Mutations in a minibinder designed against a Bacteroidales shikimate kinase

The binder covers a surface of the Bacteroidales bacterium shikimate kinase built from several helices and the loops between them, where hydrophobic side chains lie among charged ones. The binder has 71 residues, and both of its helices face this surface. All structures and effects on binding described here come from computation, and none has been measured.

Target sequence: MKTIFLVGYMGCGKSSLGRALAEQLGCEFIDLDNYIEQQAQQTIPSLFESRGEEAFRLLERSCLAEMAGRQNVVVATGGGAACYSDNMSLMNREGITIYLQVEADELTRRLSVPKHQAKRPLIKDLSREALHEKISSMLSLREPYYLQAQLIVPCDNTPKEESLQKILHSLQKK

Starting binder sequence: GKEEREALYKILNDLFDMFIAFMGPALDAHKLYQNSKSKKKKKAYKKLFNILMFIDSRLHKAIEIVEELLE

In the starting model, binder helix 1 runs from the target loop carrying K115 and R120 to the target helix carrying M138 and L141. Binder helix 2 reaches target F48 and R142, then continues toward target D31 and R19. Each mutant is made from, and compared with, the best design so far, called the working design.

Mutant 1. The change of E to D at position 64 is predicted to be neutral for binding. In helix 2, binder E64 hydrogen bonds to target S15 but lies near the like charge of target D31. The shorter aspartate keeps neither interaction, so losing the bond may be offset by relieving the repulsion. The starting sequence remains the working design.

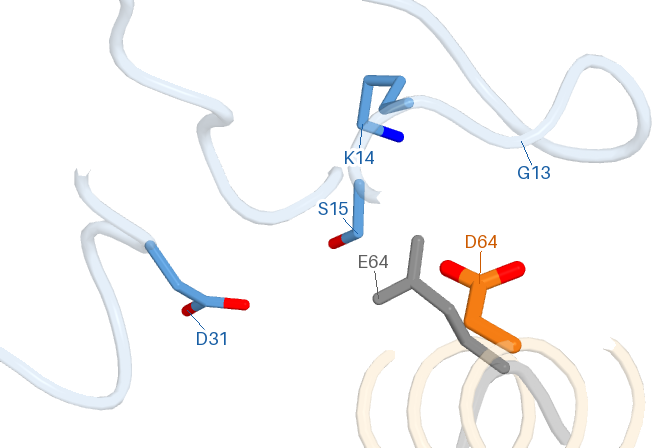
E to D at binder position 64 near target K14, S15 and D31, with the old side chain in gray, the new one in orange and target residues in blue. Throughout, dashed lines are the polar contacts of just the one model drawn; the text goes by what most predictions agree on, which may be fewer bonds.

Mutant 2. Y to E at position 9 is predicted to be favorable for binding. Binder Y9, in helix 1, rests against target H116, whereas the glutamate has no lasting partner. Nearby, binder N13 leaves target K115 and hydrogen bonds to target R120 and the K119 backbone, while binder D17 gains a bond to the target L122 backbone. Removing the ring may let this loop settle differently, and a negative charge may suit its many basic residues. E9 enters the working design.

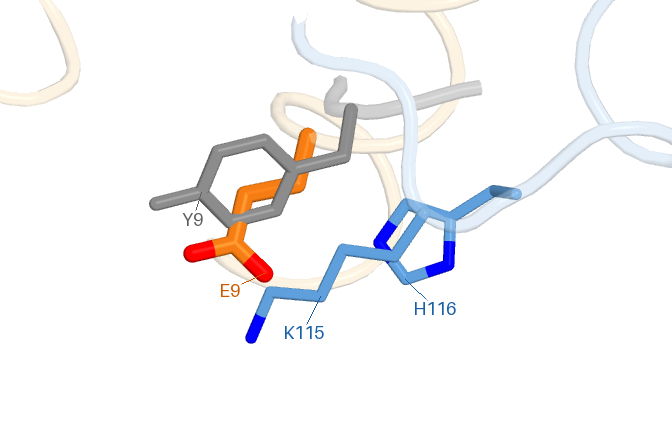
Y to E at binder position 9, with target K115 and H116.

Mutant 3. F to D at position 16, together with E to K at position 64, is classified as strongly affinity-reducing in the prediction. Binder F16 lies against target L111 and R120, while binder E64 only grazes target K14 and S15. The mutant cannot be placed reliably on the target, so its contacts are unknown. A carboxylate beside a leucine is plausibly costly, as is a lysine near target K14, but the two effects cannot be separated. Neither mutation is kept.

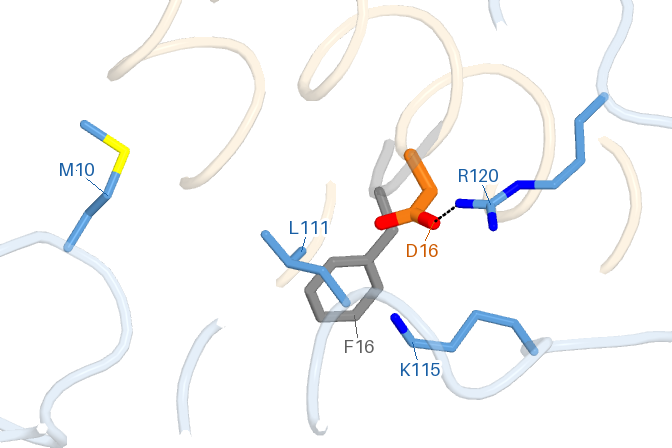
F to D at binder position 16, with target M10, L111, K115 and R120.

Mutant 4. Changing A to V at position 26 and E to D at position 64 is predicted to help binding. Binder V26 touches target M138 as the alanine did, while binder M53 loses that contact and D64 has no stable partner. The larger valine may fill the space beside the methionine more fully. Because D64 alone was neutral in mutant 1, valine is the likelier contributor, although that test preceded E9 and valine is never tried alone. Both mutations are carried forward.

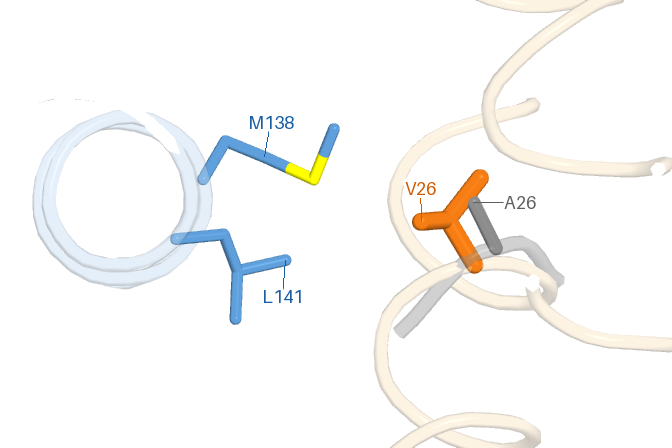
A to V at binder position 26, with target M138 and L141.

Mutant 5. L to Y at position 27 is predicted to be highly unfavorable for binding. Binder L27, in helix 1, fits against target K134, S137 and M138. Tyrosine keeps S137 and reaches target L141 but loses the other two. The long, rigid ring apparently cannot follow this stretch of target helix as the branched leucine does. L27 stays.

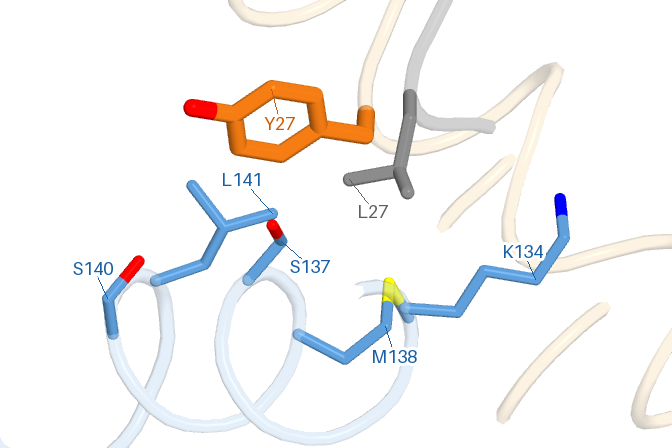
L to Y at binder position 27, with target K134, S137, M138 and L141.

Mutant 6. R to L at position 58 falls in the affinity-reducing class, as computed. Binder R58, in helix 2, forms a salt bridge with target D33, which the shorter, uncharged leucine cannot replace. Binder F54 and S57 gain contacts with target G79 and G80, respectively, while binder N13 and D17 lose bonds to the target backbone. The missing salt bridge is the most direct explanation, and R58 is retained.

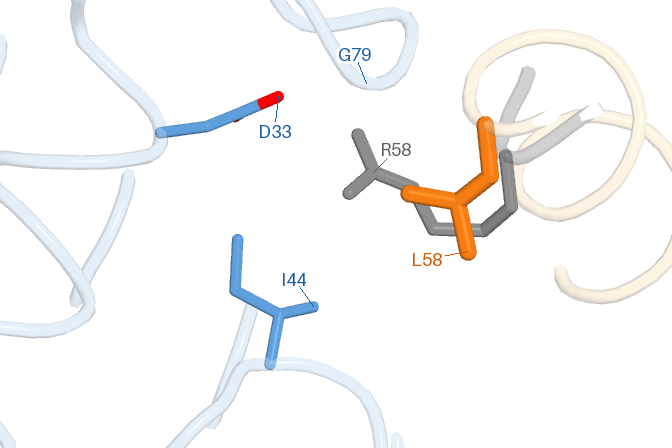
R to L at binder position 58, with target D33, I44 and G79.

Mutant 7. Changing A to Q at position 21 and E to K at position 68 is predicted to hurt binding severely. Binder A21 touches target L122, and binder E68 forms a salt bridge with target R19. Neither replacement holds a contact, and binder N13 and D17 lose hydrogen bonds to the target loop. Glutamine may be too large and polar beside the leucine, and lysine brings a like charge toward the arginine. Either could account for the result, and both are dropped.

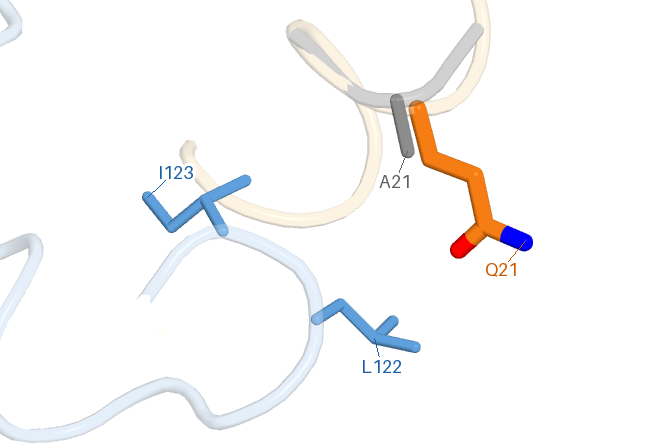
A to Q at binder position 21, with target L122 and I123.

Mutant 8. I to Y at position 20 is expected to be unfavorable for binding. Binder I20 sits in a hydrophobic cluster of target L111, I123 and L131. Tyrosine keeps the last two, reaches target L126 and hydrogen bonds to the L111 backbone, but binder N13 and D17 again lose bonds to the loop. Despite its new contacts, the ring probably crowds a site better suited to a compact aliphatic group. I20 stays.

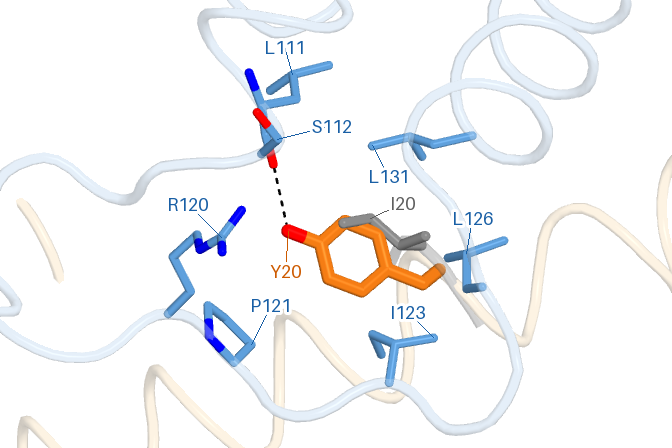
I to Y at binder position 20, with target L111, I123, L126 and L131.

Mutant 9. For M to Y at position 53, the predicted classification is strongly affinity-reducing. Binder M53, in helix 2, lies against target L141 and R142, and tyrosine keeps only R142. On the other helix, binder N13 loses its hydrogen bonds and binder F16 leaves target R120, although binder D17 gains a salt bridge there. A stiff ring in place of flexible methionine may shift how the whole binder sits. The mutation is discarded.

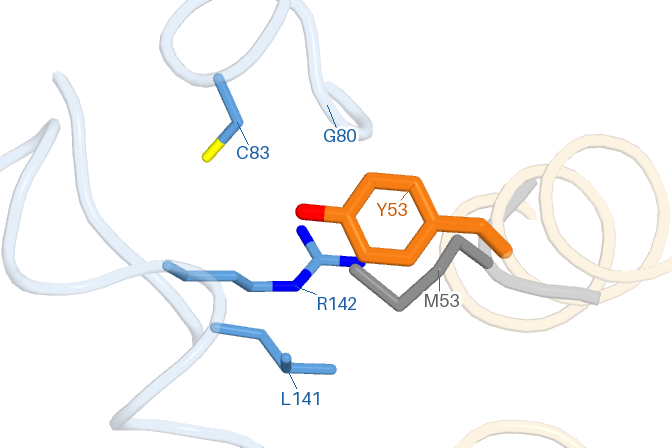
M to Y at binder position 53, with target G80, L141 and R142.

Mutant 10. The paired change of G to D at position 24 and H to A at position 60 is modelled as helping binding. Binder G24 scarcely reaches target K134, whereas aspartate forms a salt bridge with it. Binder A60 keeps the histidine's contact with target M10 but gives up its packing and backbone hydrogen bond with target Y9. Binder D56 now nestles against target Y9 and M138, and binder K61 adds a salt bridge to target D33. The new charge pair and a closer fit of helix 2 are both plausible causes, and neither mutation is tested alone. Both join the working design.

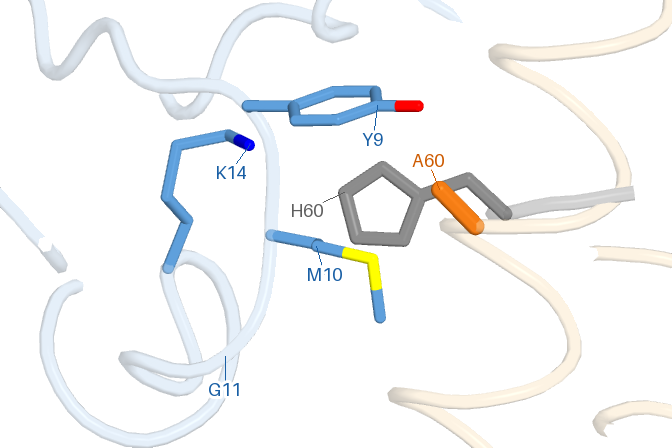
H to A at binder position 60, with target Y9, M10, G11 and K14.

Mutant 11. F to M at position 16 with I to N at position 51 is predicted to be neutral for binding. Binder M16 meets target L111, K115 and R120 just as phenylalanine does, suggesting that an aromatic ring is not essential. Binder residue 51 only brushes target F48 and E53 in either form. The working design is unchanged.

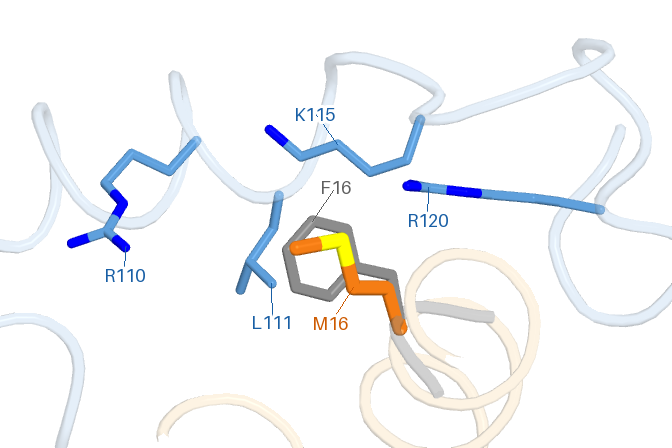
F to M at binder position 16, with target L111, K115 and R120.

Mutant 12. A to M at position 7, combined with F to M at position 16, is computed to be affinity-neutral. Binder residue 7 does not engage the target before or after, and M16 preserves the same three contacts. Binder E6 and D64 newly touch target H116 and M10, respectively, without evident benefit. Neither mutation is adopted.

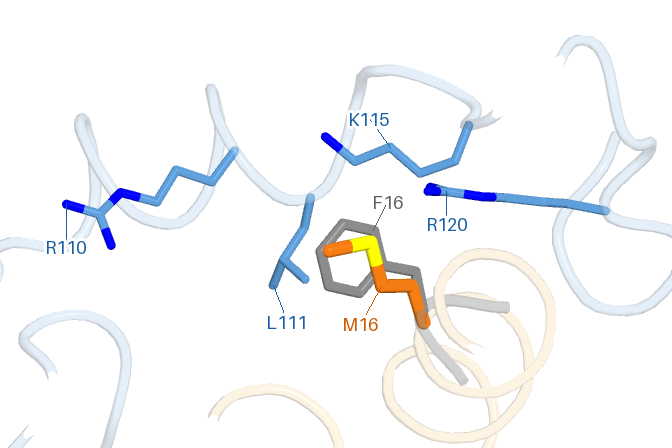
F to M at binder position 16, with target R110, L111, K115 and R120.

Mutant 13. Changing D to A at position 14 and F to M at position 16 is expected to leave binding about the same. Binder residue 14 has no persistent target partner in either form. Binder M16 loses target K115 but holds L111 and R120, which may be the more important contacts. The pair is not carried forward.

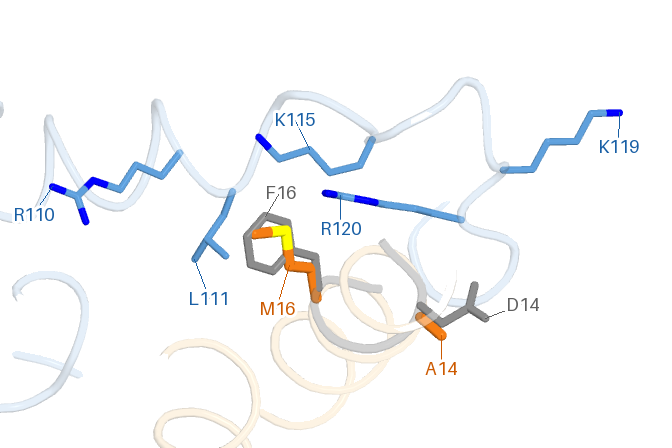
F to M at binder position 16 and D to A at position 14, with target L111, K115, K119 and R120.

Mutant 14. D to A at position 14, on its own, is predicted to be neutral for binding. Neither side chain engages the target, so this charge appears dispensable. The result also suggests that mutant 13 does not conceal two opposing effects. D14 remains.

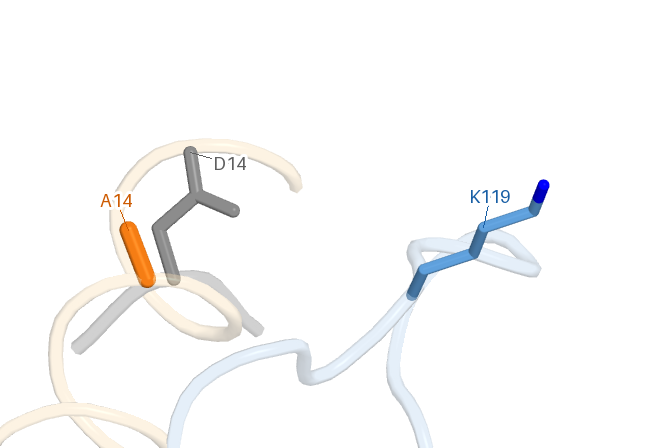
D to A at binder position 14, with target K119.

Mutant 15. F to N at position 22 is classed as affinity-neutral by the prediction. Binder residue 22 makes no sustained target contact in either form. Binder N13 and D17 lose the hydrogen bonds also lost in mutants 7 and 8, while D17 gains a salt bridge with target R120. Losing those bonds therefore need not be costly, and may not explain the earlier declines. F22 is kept.

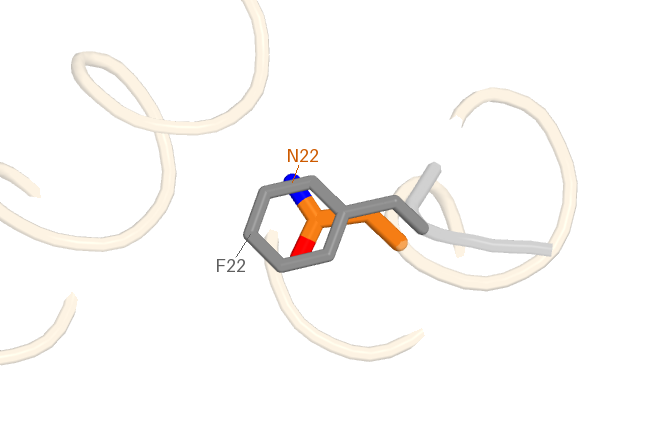
F to N at binder position 22, with no target residue close enough to be drawn.

The best design overall is mutant 10, which carries E9, D24, V26, A60 and D64. Its interface is modelled with confidence, and it is predicted to bind far better than the starting design.

Final binder sequence: GKEEREALEKILNDLFDMFIAFMDPVLDAHKLYQNSKSKKKKKAYKKLFNILMFIDSRLAKAIDIVEELLE

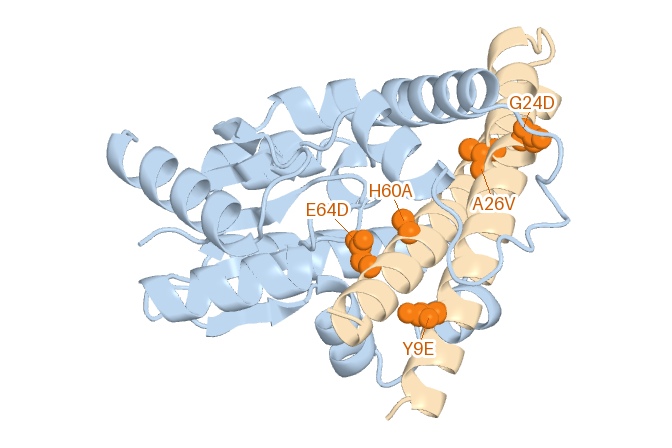
The final complex, with the target in pale blue, the binder in pale orange and side chains that differ from the start as orange spheres.

For this target, the predictions favor a closely fitted hydrophobic core. Binder position 16 accepts phenylalanine or methionine against target L111 and R120. Binder I20 suits the cluster of target L111, I123 and L131, V26 and L27 cover target M138, and M53 lies along target L141 and R142. Tyrosine is disfavored at binder positions 20, 27 and 53. Binder F19, M23 and F54 also contribute to the modelled core but are untested.

Around that core, the predictions favor complementary charges, most clearly binder R58 with target D33. The final model also pairs binder D24, D56, E67 and E68 with target K134, R142, R110 and R19, respectively, and binder K61 with target D31 and D33. Glutamate is preferred to tyrosine at binder position 9, and alanine at 60 is favored in combination with D24. Binder D16 with K64, and Q21 with K68, are combinations to avoid, whereas the substitutions tried at positions 7, 14, 22 and 51 make little predicted difference.